# An antibody Fv against biotin carboxyl carrier protein

A lysine in a conserved Met-Lys motif is where the biotin carboxyl carrier protein of bacterial acetyl-CoA carboxylase holds its cofactor. This protein was the target, and the site combined that lysine with a proline-rich loop and nearby strands. Every structure and binding outcome below was computed, and none was measured.

Target sequence: MVGTFYSAPEPGADPYVKAGSRVAAGQVVCIIEAMKIMNEIEAEVAGLVREVCVENAQPVEFGQPLFRVDPHG

Starting Fv: VH: QVQLQESGPGLVKPSETLSLTCTVSGGSISNYHRSWVRQPPGKGLEWIGYILYAELTYYNPSLKSRLTISVDMSKSQFSLTLSSATAADTAVYYCARGGTGSLRNVLYYWGQGTLVTVSS VL: DIVMTQSPLSLPVTPGEPASISCRSSQSLLGYGDYYYLAWYLQKPGQSPQLLIYLASNRASGVPDRFSGSGSGTDFTLKISRVEAEDVGVYYCMQNVRGPYTFGQGTRLEIK

The two are predicted to dock like this:
């Protein structure tokens, strides 16, 4: 277990992205909290988010997919 | 290094739109909480809202029906409009930007503030 | 909305003596990572506010170590171990656990 996935910037806020969101490369899409560090995770590519693969506040592991992004969407 | 500067008219007539711009220099404007805060003369601070990017905003419910916060990445600017201004909107307006990680949603950098007076 | 209540509202202090400011919230400030999302700001006369403390107890960069924050749940404290003349101003606590973010009323610290 590498950390905890947070889909929104804070409790009760709208998520950074959801299925159907359009993202730019470098845009923050989630937070991974690990070892008391809040890491803002950026999209590597621009595109259409097809799926958010993890639920808010759930543990995630190294290499686990977080999002599916269609660069042609 | 990072500097924020508010600009806009210092006098607004009642019922007109209050409009301000914050210019960010010495650092990136992208991927940060970009916030507005106001302070009526002699009073405390009131948080107005933030924008993360064009579609991710949070507005103070007390102002939400009149409020728009927007960002122009090409100019390194973000803006505030508050429609239907009244005398209660007279305040010093501050723009602010977050840091990263644990500092993302605190008001880490502040502009110098600009007084807007709503008066006939 | 989470209501933030500061005490005292006015705090005259003799230079070199300690000062303590209380901040209470109407709801728990526990958020992501099990931190308390409570910040302290100082607004010196004629200046913009500046961040002193975040996550209840962490000093922001450049803040002297005579400033310390503590607390949990709904009850938080800012302490100044030895007040200096440059510490004069209005201190605000702010919750940033969820929107709308809210400030306390402010505590005016003065040298007597």
């Amino acid at each position: 277990m590498v950390g905890t996935f947070y889909s929104a910037p804070e409790p009760g806020a709208d998520p950074y992205v959801k299925a159907g969101s359009r993202v730019a490369a470098g845009q923050v899409v989630c937070i991974i909290e690990a070892m008391k560090i809040m890491n803002e995770i950026e999209a590597e590519v621009a595109g259409l988010v097809r799926e958010v693969c993890v639920e808010n506040a759930q543990p995630v592991e190294f290499g686990q997919p977080l999002f599916r992004v269609d660069p042609h969407g | 290094q990072v500097q924020l500067q508010e600009s806009g008219p210092g006098l607004v007539k009642p019922s007109e739109t209050l409009s301000l711009t914050c210019t960010v220099s010495g650092g990136s404007i992208s991927n940060y909480h970009r916030s507005w805060v106001r302070q009526p003369p002699g009073k405390g601070l009131e948080w107005i809202g933030y924008i993360l990017y064009a579609e991710l905003t949070y507005y103070n419910p007390s102002l939400k029906s009149r409020l728009t916060i927007s960002v122009d990445m090409s100019k390194s600017q973000f803006s505030l409009t508050l429609s239907s201004a009244t005398a209660a909107d007279t305040a010093v307006y501050y723009c602010a930007r977050g840091g990263t990680g644990s500092l993302r949603n605190v008001l880490y950098y502040w502009g110098q503030g600009t007084l807007v007076t709503v008066s006939s | 909305d989470i209501v933030m209540t500061q005490s005292p509202l006015s705090l005259p202090v003799t230079p070199g003596e300690p000062a303590s400011i209380s901040c209470r919230s109407s709801q728990s400030l526990l958020g992501y990572g099990d931190y308390y999302y409570l910040a302290w700001y100082l607004q010196k006369p004629g200046q913009s506010p500046q961040l002193l403390i975040y996550l209840a107890s962490n000093r922001a960069s450049g803040v002297p170590d005579r400033f310390s924050g503590s607390g949990s749940g709904t009850d938080f404290t800012l302490k100044i171990s030895r007040v200096e003349a440059e510490d004069v101003g209005v201190y605000y606590c702010m919750q940033n656990v969820r929107g709308p973010y809210t400030f306390g009323q402010g505590t005016r610290l003065e040298i007597k």

Numbering runs sequentially along each chain. Each round was compared with the parent, the best design up to then.

## The heavy-chain CDR-H2 and CDR-H3 loops

In silico, heavy-chain Thr100→Asn lowered affinity. This CDR-H3 threonine had grazed target Glu40, whereas asparagine found no stable partner. Two hydrogen bonds also vanished, from heavy-chain Asn31 to the target's Val28 backbone and from the heavy-chain Gly101 backbone to target Glu40.

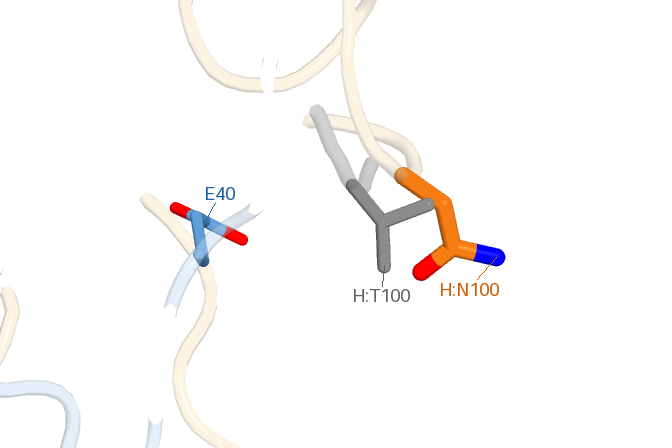
Heavy-chain Thr100→Asn near target Glu40, with the old side chain gray, the new one orange and target residues blue. Throughout, dashed lines are the polar contacts of just the one model drawn; the discussion ignores those that don't recur across predictions.

Heavy-chain Tyr53→Ser, in CDR-H2, presumably left binding on par with the parent. Serine gave up the ring's packing against target Gln27. The same two hydrogen bonds disappeared here too, so their loss alone could not explain the previous round.

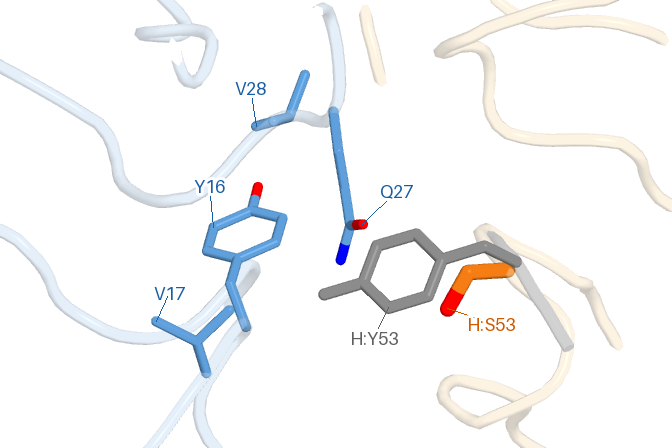
Heavy-chain Tyr53→Ser with target Tyr16, Val17, Gln27 and Val28.

Heavy-chain Tyr53→Arg was likely beneficial for binding and entered the parent. Arginine kept the packing on target Gln27 and added hydrogen bonds to the backbones of target Tyr16 and Val28. Its long side chain, tipped with donors, apparently reached acceptors that neither tyrosine nor serine had used.

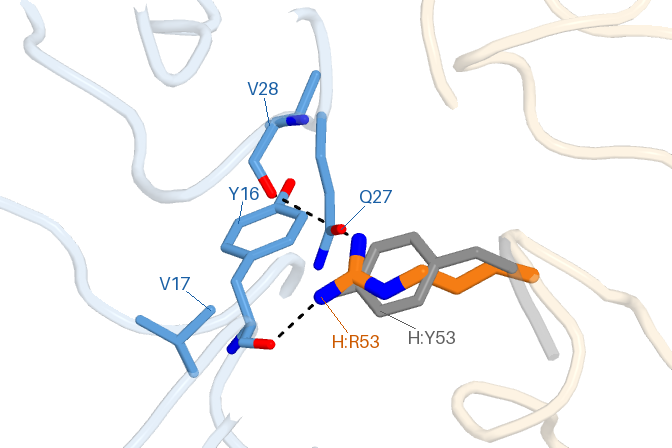
Heavy-chain Tyr53→Arg with target Tyr16, Val17, Gln27 and Val28.

The computed binding call for heavy-chain Leu107→Met was no change. Neither side chain made lasting contact with the target from this CDR-H3 position, and leucine stayed.

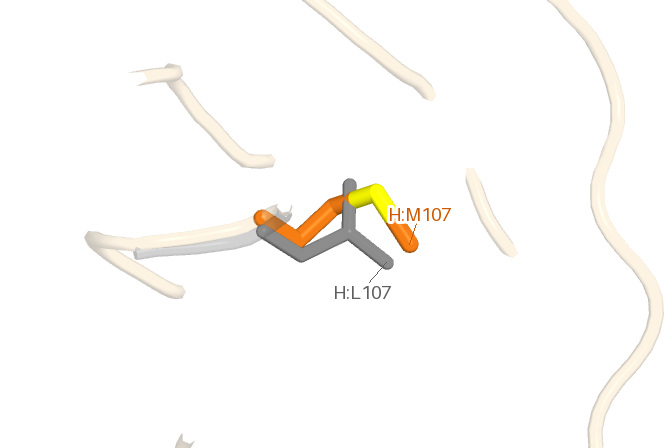
Heavy-chain Leu107→Met, with no target residue close enough to be drawn.

In silico, heavy-chain Asn105→Arg sharply lowered affinity. The CDR-H3 asparagine had only brushed target Glu10, while arginine packed against it and formed a salt bridge. Heavy-chain Arg104 also gained a salt bridge to target Glu40, and heavy-chain Tyr58 met target Ala13, although heavy-chain Gly101 lost its bond to Glu40. These contacts did not explain the drop, a reminder that extra charge pairs need not help.

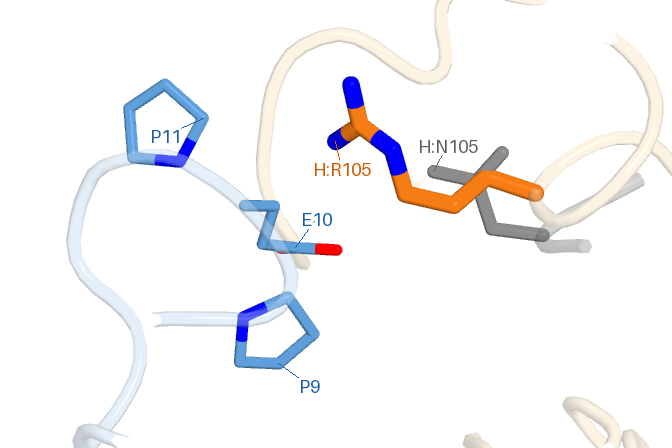
Heavy-chain Asn105→Arg beside target Pro9, Glu10 and Pro11.

Heavy-chain Gly101→Asn presumably matched the parent in binding and was not kept. The backbone bond to target Glu40 gave way to packing on target Ile37, and heavy-chain Asn31 lost its bond to target Val28. The new contact may have offset the losses.

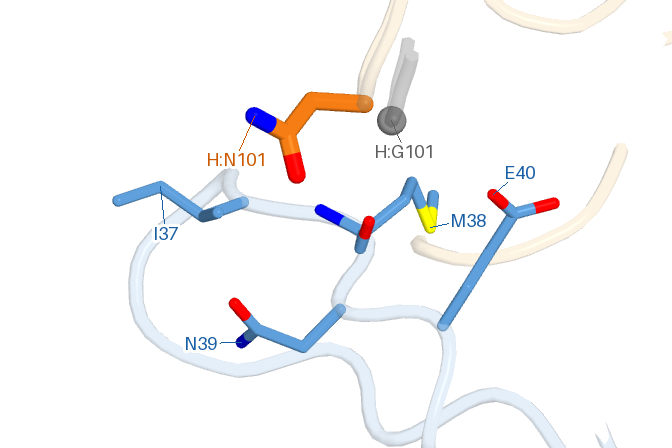
Heavy-chain Gly101→Asn along target Ile37, Met38, Asn39 and Glu40.

## The proline-rich loop and its flanks

Light-chain Tyr32→Ala/Gly99→Asp was likely very detrimental to binding, and no reliable complex emerged. In CDR-L1, Tyr32 had lain against target Tyr6, Ala8 through Pro11, and Met38, bonding to the Ala8 and Glu10 backbones. In CDR-L3, the Gly99 backbone had bonded to target Glu10. Removing a broad ring or placing an acid beside a glutamate could each have been responsible.

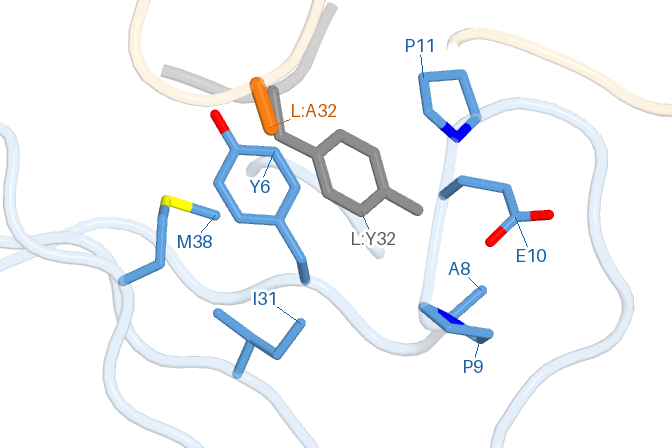
Light-chain Tyr32→Ala among target Tyr6, Ala8 through Pro11, Ile31 and Met38.

The computed call for heavy-chain Asn31→Phe/Ser102→Gly was a large loss. In CDR-H1, Asn31 had hydrogen-bonded to the backbones of target Gly26 and Val28, whereas phenylalanine merely rested on Gly26 and Gln27. Heavy-chain Arg53 also lost its Val28 bond. Position 102 skimmed target Met38 either way. Exposed backbone plausibly preferred a polar partner, although glycine might also have loosened CDR-H3.

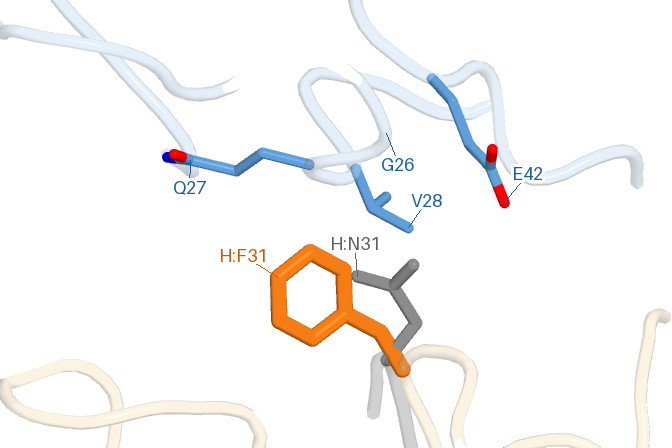
Heavy-chain Asn31→Phe with target Gly26, Gln27, Val28 and Glu42.

In silico, heavy-chain Leu52→Ile raised affinity, and it was carried forward. Both isomers packed on target Pro9 from CDR-H2, and light-chain Gly99 actually lost its bond to target Glu10. The contacts left the gain unexplained, though a beta-branched side chain may have fitted better or steadied the loop.

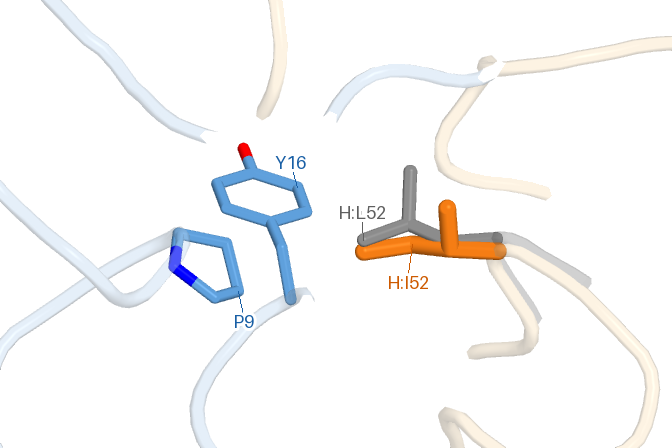
Heavy-chain Leu52→Ile near target Pro9 and Tyr16.

Heavy-chain His33→Phe/light-chain Tyr35→Glu presumably made the binder superior to the parent, and both mutations were retained. The CDR-H1 histidine had lightly touched target Pro9 and Glu10, whereas phenylalanine packed on Pro9, a natural partner for an aromatic face. In CDR-L1, Tyr35 had packed on target Lys36 and Met38 and bonded to the Lys36 backbone. Glutamate only grazed that lysine, without a salt bridge. New hydrogen bonds joined heavy-chain Asn105 to target Glu10 and the light-chain Gly33 backbone to target Lys36. Neither mutation could be credited alone.

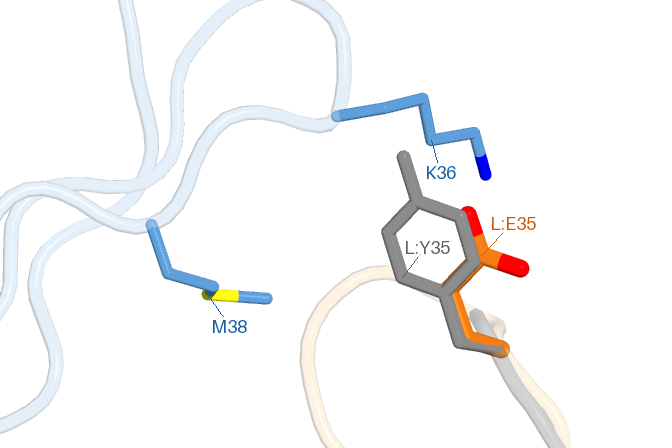
Light-chain Tyr35→Glu beside target Lys36 and Met38.

Light-chain Tyr32→Asn/Gly99→Arg was likely severely detrimental to binding, leaving no trustworthy docked structure. Asparagine could offer hydrogen bonds but little of the surface that tyrosine had spread over the target's loop. Arginine added bulk where glycine had just touched target Glu10. Both rounds that replaced Tyr32 also changed Gly99, so their roles stayed entangled.

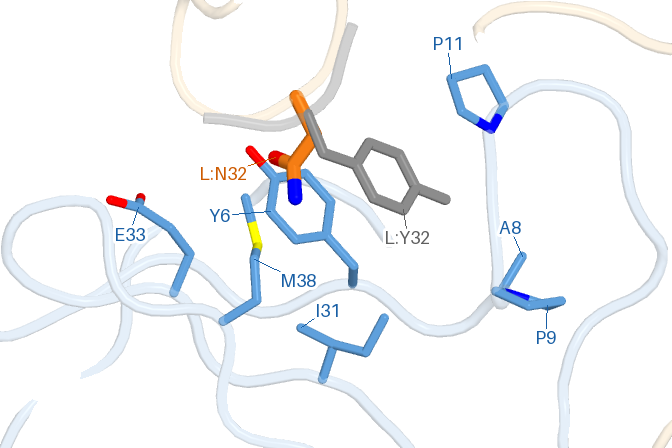
Light-chain Tyr32→Asn, laid onto the parent's pose, with target Tyr6, Ala8, Pro9, Pro11 and Met38.

## Around target Tyr6, Pro9 and Glu10

The computed call for heavy-chain Tyr50→Met/Ser102→Glu was a steep loss, and the Fv could not be placed with confidence. Tyr50, in CDR-H2, had packed on target Glu10 and hydrogen-bonded to it, and methionine had no hydroxyl to offer. Glutamate also introduced charge where serine had brushed target Lys36 and Met38. Either change might have mattered.

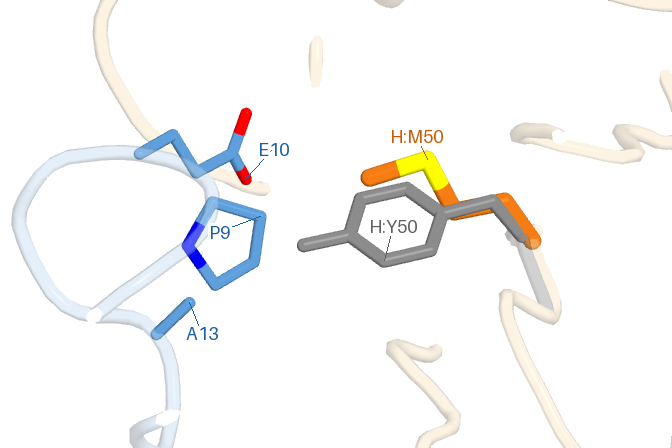
Heavy-chain Tyr50→Met, laid onto the parent's pose, with target Pro9, Glu10 and Ala13.

In silico, heavy-chain Tyr50→Phe/Gly101→Asn greatly lowered affinity. Phenylalanine held no stable target contact, and Asn101 traded the backbone bond to target Glu40 for glancing contact with Met38, Asn39 and Glu40. Heavy-chain Arg53 lost both backbone bonds, and heavy-chain Asn105 released target Glu10. Because Gly101→Asn alone had appeared neutral, suspicion fell on the missing hydroxyl, although that test had used an earlier parent.

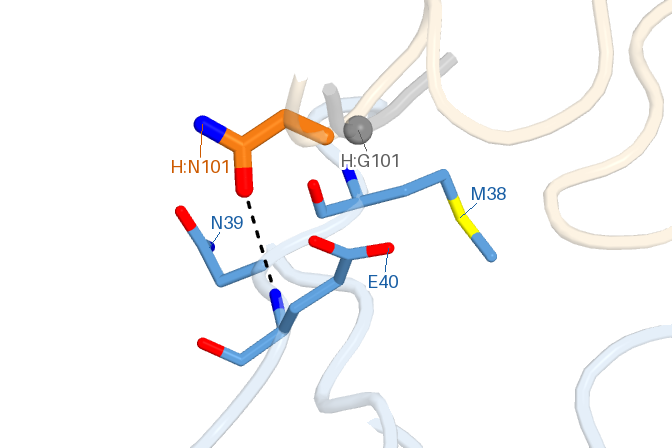
Heavy-chain Gly101→Asn with target Met38, Asn39 and Glu40.

Light-chain Gly33→Asp presumably made binding far inferior to the parent's, and no dependable pose was found. This CDR-L1 glycine had bonded through its backbone to target Tyr6 and Lys36. A side chain may have crowded that close approach, or its charge may have been repelled by nearby target Glu33.

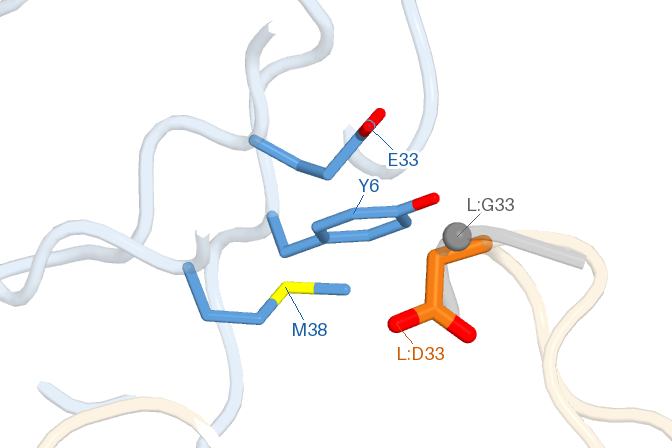
Light-chain Gly33→Asp, laid onto the parent's pose, with target Tyr6, Glu33 and Met38.

Heavy-chain Tyr50→Trp/Leu56→Trp was likely highly detrimental to binding, and the docking became uncertain. The mutations removed the hydroxyl bonded to target Glu10 and the leucine resting on target Asp14 and Tyr16. Two indoles may have overfilled CDR-H2's side of the interface, but neither was tested alone.

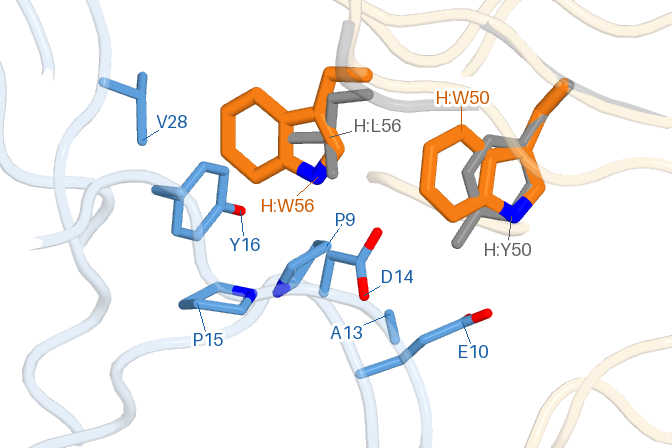
Heavy-chain Tyr50→Trp/Leu56→Trp, laid onto the parent's pose, with target Pro9, Glu10, Asp14 and Tyr16.

The computed call for heavy-chain Phe33→Ala was a large loss. Alanine no longer reached target Pro9, and heavy-chain Arg53 lost both backbone bonds. Heavy-chain Asn105 switched from target Glu10 to the Pro9 backbone. Fresh packing of heavy-chain Asn31 on target Gln27 and light-chain Tyr32 on Pro9 did not compensate, suggesting that the ring had helped seat the surrounding loops.

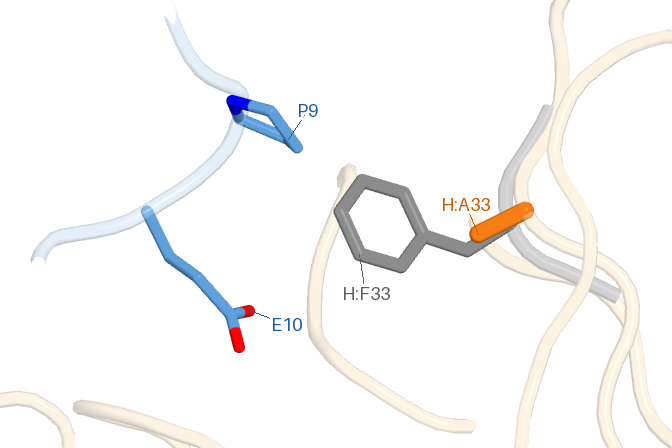
Heavy-chain Phe33→Ala beside target Pro9 and Glu10.

## The whole interface

The best design carried heavy-chain His33→Phe/Leu52→Ile/Tyr53→Arg and light-chain Tyr35→Glu. It was predicted to bind far better than the starting Fv, with a confidently modelled interface.

Final Fv: VH: QVQLQESGPGLVKPSETLSLTCTVSGGSISNYFRSWVRQPPGKGLEWIGYIIRAELTYYNPSLKSRLTISVDMSKSQFSLTLSSATAADTAVYYCARGGTGSLRNVLYYWGQGTLVTVSS VL: DIVMTQSPLSLPVTPGEPASISCRSSQSLLGYGDEYYLAWYLQKPGQSPQLLIYLASNRASGVPDRFSGSGSGTDFTLKISRVEAEDVGVYYCMQNVRGPYTFGQGTRLEIK

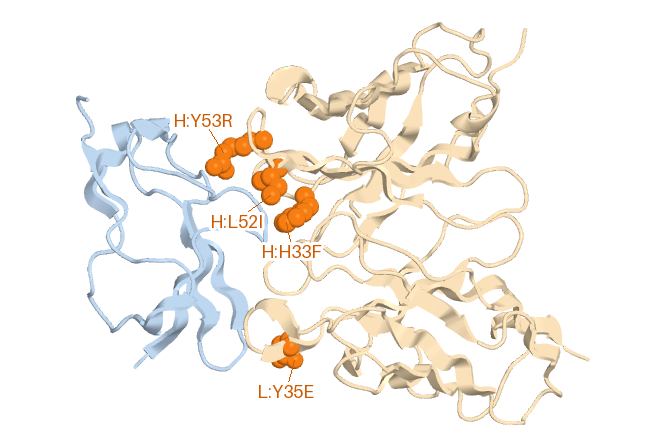
The final complex, with the target pale blue, the binder pale orange and side chains that differ from the start as orange spheres.

The predictions favored nonpolar cover for target Pro9, supplied by heavy-chain Phe33 and Ile52, and neutral hydrogen-bond donors around target Glu10, supplied by heavy-chain Tyr50 and Asn105 and light-chain Tyr101. Along the backbone of target Tyr16, Gly26 and Val28, they favored the polar reach of heavy-chain Arg53 and Asn31. Light-chain Tyr32 provided a broad aromatic surface over the proline-rich loop, and light-chain Gly33 allowed a close approach to target Tyr6 and Lys36. Heavy-chain Leu56 covered target Asp14 and Tyr16, while heavy-chain Arg104, never varied, lay against target Ile31 and Glu40.

The models argued against alanine at heavy-chain 33, asparagine at heavy-chain 100, arginine at heavy-chain 105 and aspartate at light-chain 33. With less certainty, since those mutations came in pairs, they also disfavored replacing heavy-chain Asn31 or Tyr50, or light-chain Tyr32 or Gly99.